# Changing a nanobody's loops against a halobacterial toxin

The starting design was a 116-residue nanobody, modelled with all three CDR loops against a mostly helical face of its target, the cytotoxic translational repressor of a toxin-antitoxin stability system from Halobacteria.

Starting design: QLQLVESGGGLVQAGGSMRLSCAASGSINYWPMGWHRQAPGKQRELVAAISVLGTDYDDSVKGRFTISRDNTKNTVYLQMNSLKVEDTAVYYCARLSLTGTRVEYWGQGTQVTVSS

Target: MGHNIELTETLVASLEQLEKQDAKRILNKLEDIEDFPEHFLDRLKNHPGYKLRVGDFRVLVDWDKGEQILYAIDVFERKKEYRELGKYREVWGSWRDD

Modelled complex:
């Protein structure tokens, strides 16, 4: 096992709004990235985070490479990516425990 | 190393109720969690599971058992009602993989004994 995954309250709330089959696909994909995050994650343009593509969905990920923790922050539709990312610029990293 | 510690087990008469608790040493928030049981001479079996996708129950306990969680206490519960002698077993708390397909961490177990 390469990385630890941390789920956030916001991610869970967003998953609860989705059809169960879509939520399951997202969780399956999150499980896949534990060992090979660099294979699945794309760095965001002008944003400190990463995205994981799952069909028409994007999972916002804060990848703490030093601690080997993948924080799964939120999930949203691809077409809403730019709007949703704006919500996190000023609070980036606030979910990390220290 | 995540540690899971069960409590609340003991002796109860048939028809009675009991609530098991499982406290975790690290975060289990939103992770799939399960209660399993092992009766004497039998294999350990899943009784109930809770995840972001909902809850699932073995047919033998549906309507009688309820799994729940309290994120503020990092704790998972199993409420057991209308207990039967065949519910006698050691009950184990487990943290499952994100897909719920395997157990990643087991608790130590708590004995539940249902007398007639």
């Amino acid at each position: 096992m390469g990385h630890n995954i941390e789920l956030t309250e916001t991610l869970v709330a967003s998953l609860e709004q989705l059809e169960k089959q879509d939520a399951k696909r997202i969780l399956n994909k999150l499980e896949d990235i534990e060992d090979f995050p660099e294979h699945f994650l794309d760095r965001l343009k002008n944003h400190p985070g990463y995205k994981l593509r799952v069909g028409d969905f994007r999972v916002l990920v804060d990848w703490d490479k030093g601690e080997q923790i993948l924080y799964a922050i939120d999930v949203f539709e691809r077409k809403k990516e730019y709007r949703e990312l704006g919500k996190y610029r000023e609070v980036w990293g606030s979910w990390r425990d220290d | 190393q995540l540690q899971l510690v069960e409590s609340g087990g003991g002796l109860v008469q048939a028809g009675g109720s009991m609530r098991l608790s499982c406290a975790a040493s690290g975060s289990i928030n939103y992770w799939p969690m399960g209660w399993h049981r092992q009766a004497p001479g039998k294999q350990r079996e899943l009784v109930a599971a809770i995840s972001v996708l909902g809850t699932d129950y073995d047919d033998s306990v549906k309507g009688r058992f309820t799994i729940s969680r309290d994120n503020t206490k990092n704790t998972v519960y199993l409420q057991m009602n209308s207990l039967k002698v065949e519910d006698t077993a050691v009950y184990y708390c487990a943290r499952l993989s994100l897909t719920g397909t395997r157990v990643e961490y087991w608790g130590q177990g708590t004995q539940v004994t249902v007398s007639s």

In CDR1, Tyr30 lay against target Leu7, Thr8, Glu9 and Val12, and Trp31 against target Ile5. In CDR2, Val52 met target Val12, while Leu53 rested on target Lys24 and Leu27. In CDR3, Leu98 touched target Ile5 and Leu30, and Thr99 touched target Asn28. Target Glu31 formed hydrogen bonds with the nanobody's Thr99 and a salt bridge with its Arg102.

All structures and binding outcomes here were computed, not measured. Numbering is sequential along each chain rather than by an antibody scheme, and changes always refer to the nanobody.

## Step 1: Positions 98 and 99

Changing leucine 98 to tryptophan and threonine 99 to serine was predicted to strengthen binding. Trp98 traded target Leu30 for Leu7 and gained a backbone hydrogen bond to target Glu31. Ser99 kept its bonds to that glutamate and nanobody Ser97 added one, which may have outweighed lost packing on target Asn28 and between Trp31 and target Ile5. This variant became the parent sequence, the best so far and the basis for further changes.

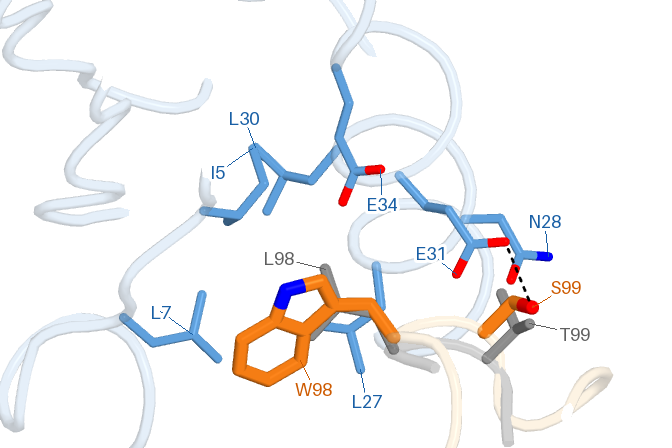
Leucine 98 to tryptophan and threonine 99 to serine, with old side chains gray, new ones orange and target residues, including Ile5, Leu7 and Glu31, blue. These views use one predicted model apiece and draw its polar contacts as dashes; the text goes by what most predictions agree on, which may be fewer bonds.

## Step 2: Positions 29, 98 and 104

Asparagine 29 to glycine, tryptophan 98 to leucine and glutamate 104 to aspartate together strengthened predicted binding. Leu98 regained target Leu30 while keeping Ile5, Leu7 and the backbone bond to Glu31. Leucine may fit this hydrophobic patch better, though positions 29 and 104 could have contributed without steady target contacts. All three changes entered the parent sequence.

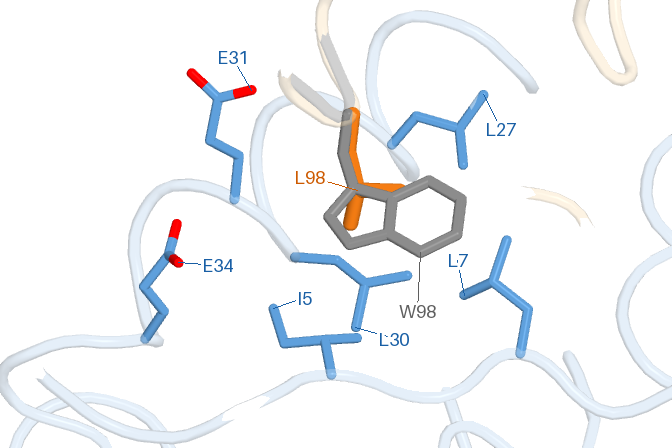
Tryptophan 98 to leucine beside target Ile5, Leu7 and Leu30.

## Step 3: Positions 53 and 105

Leucine 53 to glutamine with tyrosine 105 to isoleucine was predicted to weaken binding greatly. Leu53 had packed against target Ala23, Lys24 and Leu27 and made a backbone hydrogen bond to target Lys20; Gln53 only grazed them. A polar amide probably suits that surface poorly, although position 105 may have mattered indirectly. Like every variant predicted to bind more weakly, this one was dropped.

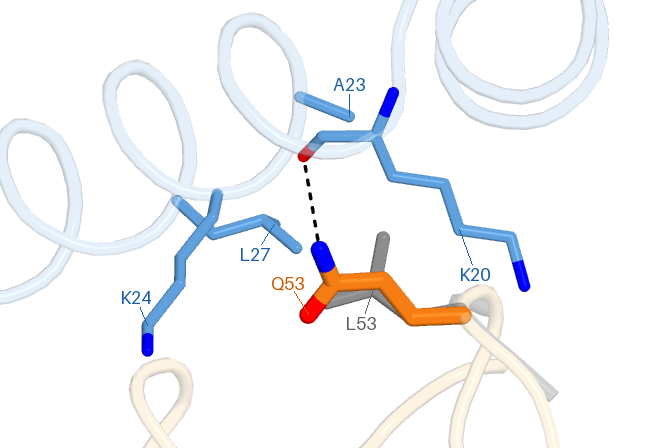
Leucine 53 to glutamine beside target Lys20, Ala23, Lys24 and Leu27.

## Step 4: Positions 97 and 102

Predicted binding weakened with serine 97 to histidine and arginine 102 to alanine. His97 still hydrogen-bonded to target Glu31, but Arg102's salt bridges to target Glu31 and Glu34 vanished, and nanobody Asp104 now lay near Glu31. Exchanging attraction for repulsion plausibly cost more than Ser99's new bond to target Asn28 returned.

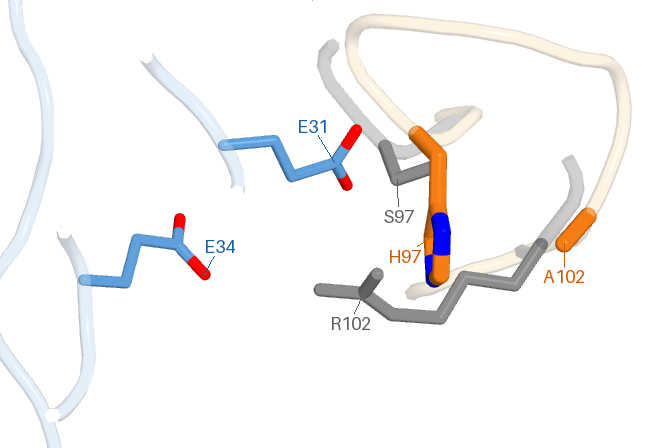
Serine 97 to histidine and arginine 102 to alanine near target Glu31 and Glu34.

## Step 5: Positions 52 and 53

Valine 52 to phenylalanine plus leucine 53 to phenylalanine was predicted to weaken binding. Phe52 reached beyond target Val12 to Leu15 and Glu16, and Phe53 still packed against the helix. However, hydrogen bonds from position 53 to target Lys20 and Ser97 to target Glu31 disappeared, suggesting that the added bulk disturbed the fit.

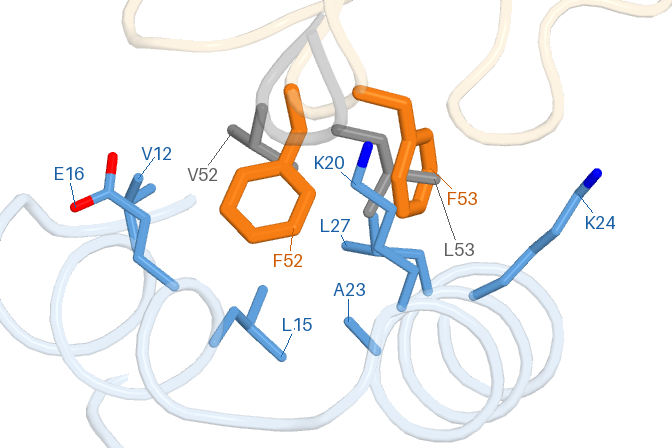
Valine 52 and leucine 53 to phenylalanine near target Val12, Leu15 and Lys24.

## Step 6: Positions 30, 53 and 98

Tyrosine 30 to asparagine, leucine 53 to tryptophan and leucine 98 to arginine sharply weakened predicted binding. The nanobody could not be placed reliably. Each loop had a packing residue replaced, and arginine seems ill suited to target Ile5, Leu7 and Leu30, but no single cause was isolated.

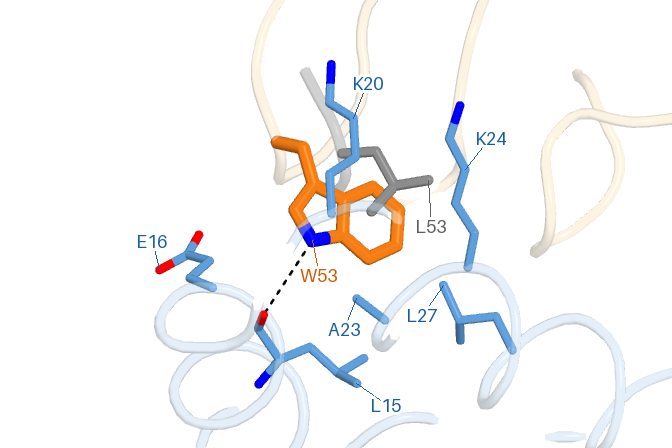
Leucine 53 to tryptophan with target Lys20, Lys24 and Leu27.

## Step 7: Positions 99 and 100

Changing serine 99 to leucine and glycine 100 to proline was predicted to weaken binding. Leu99 touched target Lys24 and kept its backbone bond to target Glu31, but had no hydroxyl to offer. Ser97's bond to that glutamate and Arg102's bridge to target Glu34 also went, perhaps because proline constrained the loop.

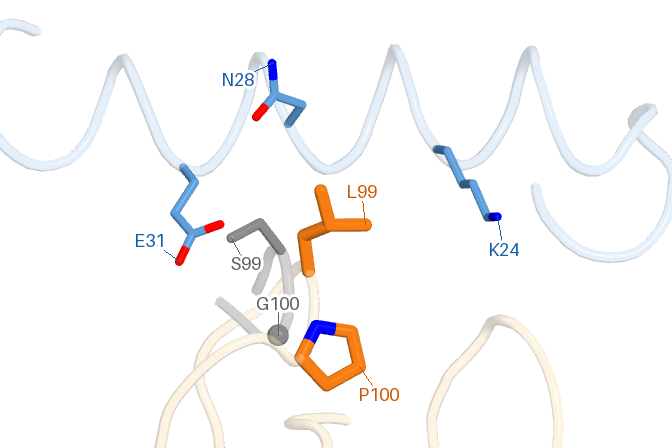
Serine 99 to leucine and glycine 100 to proline near target Lys24 and Glu31.

## Step 8: Positions 98, 99 and 102

Much weaker binding was predicted for leucine 98 to valine, serine 99 to tyrosine and arginine 102 to asparagine. No dependable pose emerged. All three original residues had bonded to target Glu31, so disruption of that network is a reasonable guess.

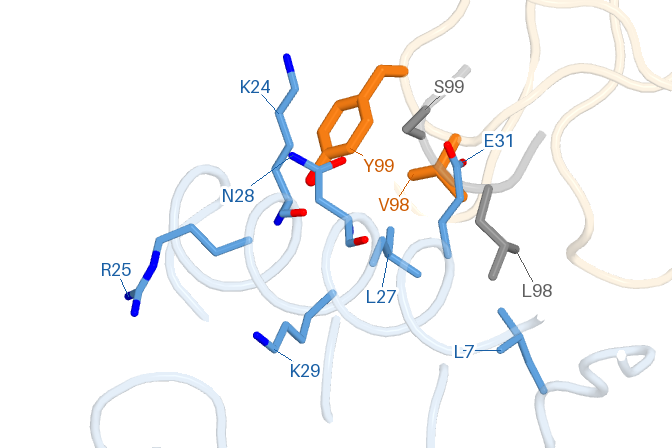
Leucine 98 to valine and serine 99 to tyrosine, laid onto the parent's pose near target Leu27 and Glu31.

## Step 9: Positions 31 and 52

Tryptophan 31 to phenylalanine with valine 52 to asparagine was predicted to weaken binding substantially. The nanobody shifted: position 31 moved from target Ile5 to Leu7, Asn52 left target Val12, and Tyr30 took over target Leu27 from Leu53. The original pair may have held the loops in register.

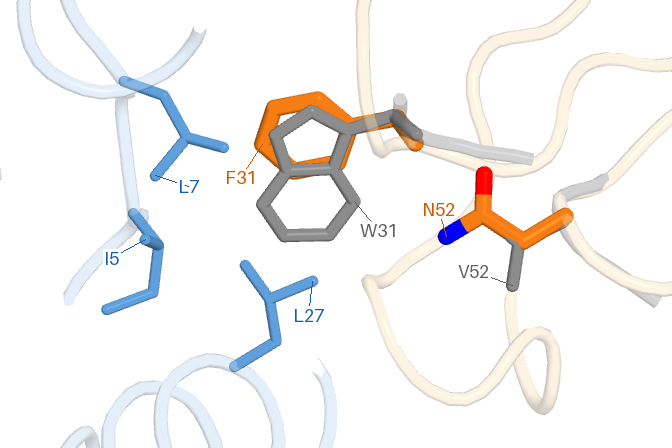
Tryptophan 31 to phenylalanine and valine 52 to asparagine near target Ile5, Leu7 and Leu27, with the old binder laid onto the new pose.

## Step 10: Positions 97 and 99

With serine 97 to lysine and serine 99 to tryptophan, predicted binding weakened greatly. Both side-chain hydrogen bonds to target Glu31 were lost, along with Arg102's salt bridges. Lys97 merely leaned on the glutamate despite its opposite charge. Trp99's packing on target Lys24 and Asn28 apparently could not compensate.

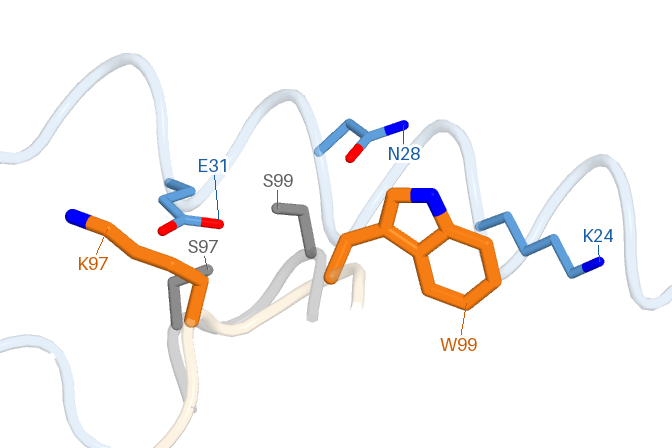
Serine 97 to lysine and serine 99 to tryptophan near target Lys24, Asn28 and Glu31.

## Step 11: Positions 97, 98 and 100

Serine 97 to leucine, leucine 98 to isoleucine and glycine 100 to serine were predicted to weaken binding severely. The pose was too uncertain to explain why. Losing a hydroxyl beside target Glu31 and reshaping CDR3 are both possibilities.

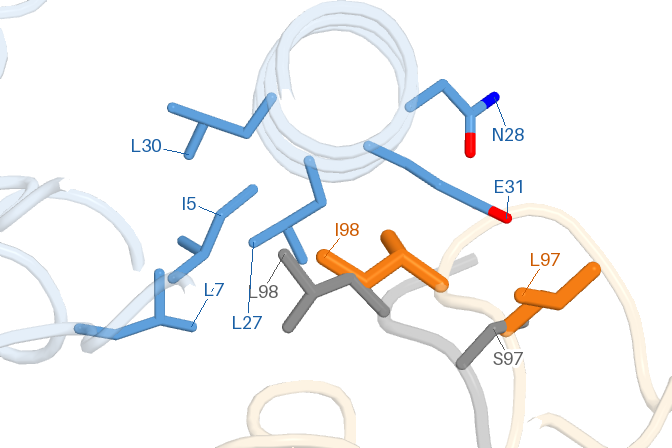
Serine 97 to leucine and leucine 98 to isoleucine with target Ile5, Leu7 and Glu31.

## Step 12: Positions 53 and 100

Leucine 53 to tyrosine and glycine 100 to lysine left predicted binding far weaker. No trustworthy placement was found. Tyrosine may have been too bulky for leucine's seat on the target helix, or CDR3 may have needed glycine's flexibility.

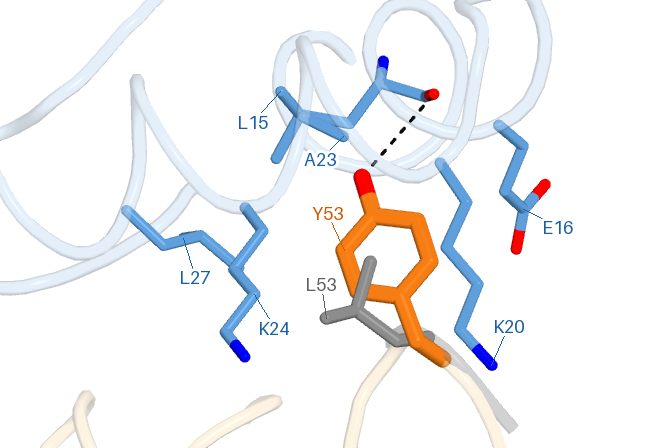
Leucine 53 to tyrosine with target Ala23, Lys24 and Leu27.

## Step 13: Positions 30 and 53

Tyrosine 30 to leucine plus leucine 53 to phenylalanine was predicted to weaken binding greatly. Leu30 of the nanobody lost target Glu9, and Phe53 lost target Lys20 and Lys24. Ser97 and Ser99 also stopped hydrogen-bonding to target Glu31, suggesting that changes in the other loops can unseat CDR3.

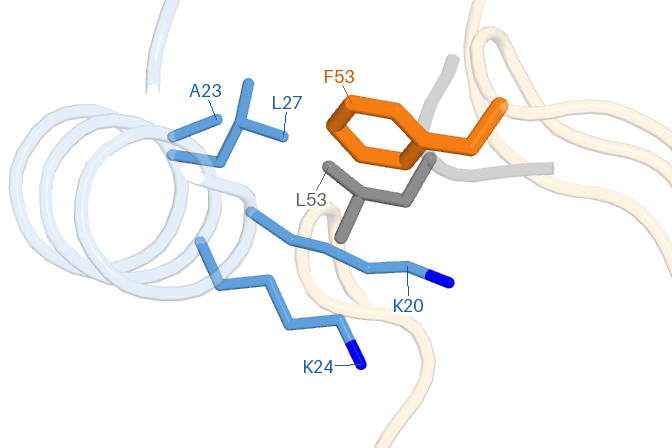
Leucine 53 to phenylalanine beside target Lys20, Ala23, Lys24 and Leu27.

## Step 14: Positions 53 and 100

Combining leucine 53 to glutamine with glycine 100 to lysine sharply weakened predicted binding. The new contacts could not be assigned with confidence. Glutamine may again have given up leucine's helix packing, as in step 3, but neither change was tried alone.

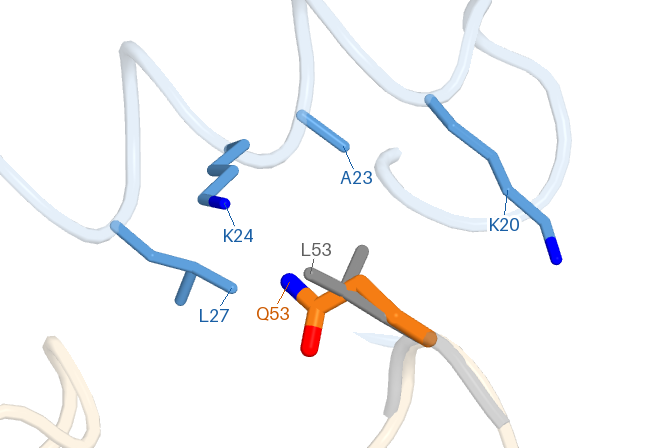
Leucine 53 to glutamine, laid onto the parent's pose beside target Lys24 and Leu27.

## Step 15: Positions 30 and 99

Tyrosine 30 to phenylalanine with serine 99 to tryptophan was predicted to weaken binding severely. There was no reliable pose to inspect. Tryptophan, the more drastic change, removed a hydroxyl that had bonded to target Glu31, and step 10 makes it the likelier cause.

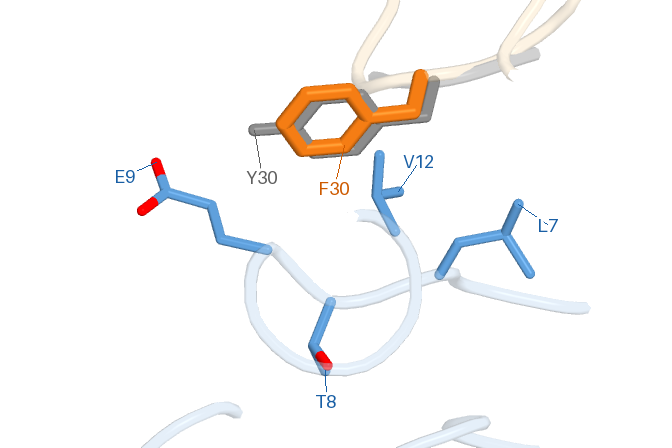
Tyrosine 30 to phenylalanine with target Leu7, Glu9 and Val12.

## Step 16: Positions 52 and 98

Predicted binding became much weaker after valine 52 to lysine and leucine 98 to tyrosine. The complex was left uncertain. A charge facing target Val12 and a larger ring facing target Ile5 and Leu7 could each have spoiled compact hydrophobic contacts.

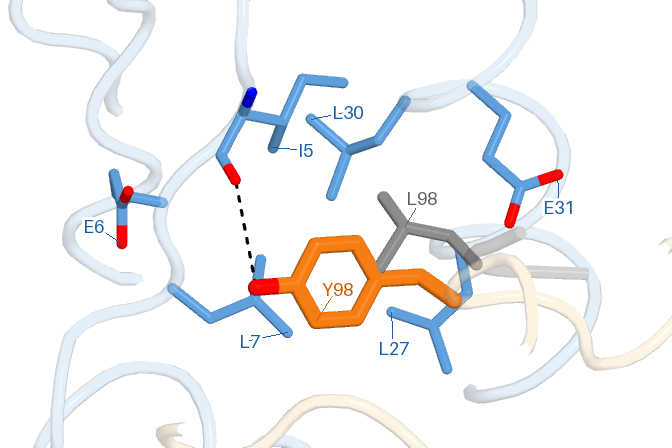
Leucine 98 to tyrosine with target Ile5, Leu7 and Leu30.

## Step 17: Positions 30, 97 and 98

Tyrosine 30 to glycine, serine 97 to aspartate and leucine 98 to valine were predicted to weaken binding greatly. No convincing arrangement emerged. Removing a ring, shortening leucine and placing an acid beside target Glu31 may all have contributed.

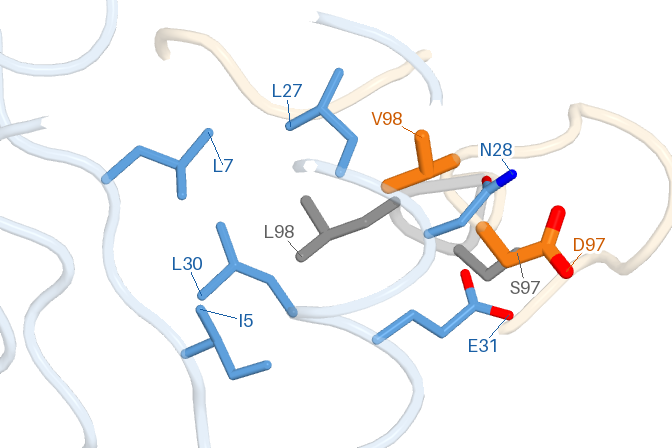
Serine 97 to aspartate and leucine 98 to valine, laid onto the parent's pose near target Leu7 and Glu31.

## Step 18: Positions 30 and 31

Tyrosine 30 to phenylalanine with tryptophan 31 to tyrosine was predicted to strengthen binding. Phe30 kept the contacts with target Leu7, Glu9 and Val12. Tyr31 still packed against target Ile5 and added a hydrogen bond to its backbone, a plausible but unisolated source of the gain. Both changes were kept.

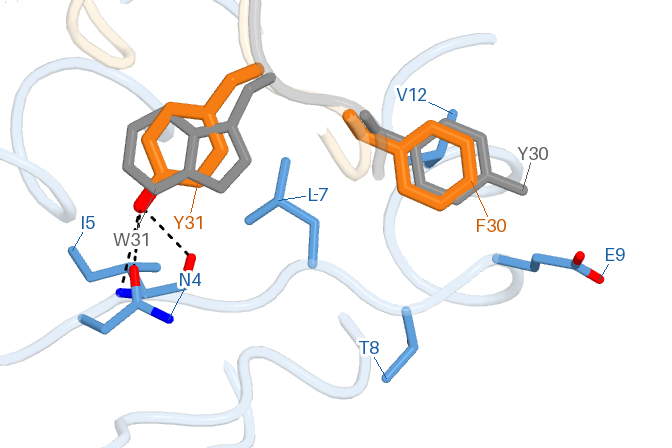
Tyrosine 30 to phenylalanine and tryptophan 31 to tyrosine near target Ile5, Leu7 and Val12.

## The final design and what the target favors

Step 18 gave the best design overall, with a confidently modelled interface and far stronger predicted binding than the start. It carried Gly29, Phe30, Tyr31, Ser99 and Asp104 as its net changes.

Final design: QLQLVESGGGLVQAGGSMRLSCAASGSIGFYPMGWHRQAPGKQRELVAAISVLGTDYDDSVKGRFTISRDNTKNTVYLQMNSLKVEDTAVYYCARLSLSGTRVDYWGQGTQVTVSS

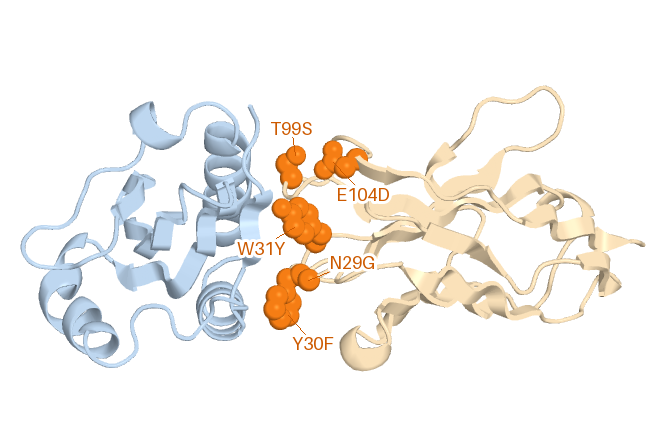
The final complex, with the target pale blue, the binder pale orange and side chains that differ from the start as orange spheres.

The predictions favor closely fitted hydrophobic contacts: an aromatic ring at nanobody position 30 against target Leu7 and Val12, tyrosine at 31 to pack and hydrogen-bond with target Ile5, and a compact valine at 52 against target Val12. Leucine is favored both at 53, on target Lys24 and Leu27, and at 98, on target Ile5 and Leu7.

Around target Glu31, they favor small hydrogen-bonding serines at 97 and 99, backbone bonds from 98 and 99, and an arginine at 102 that also reaches target Glu34. Although changes were always tried in combination, the predictions argue for keeping Gly100 and Arg102, and against polar or bulky replacements at 52 and 53 or large side chains at 97 and 99. Extra packing generally did not repay a broken Glu31 network.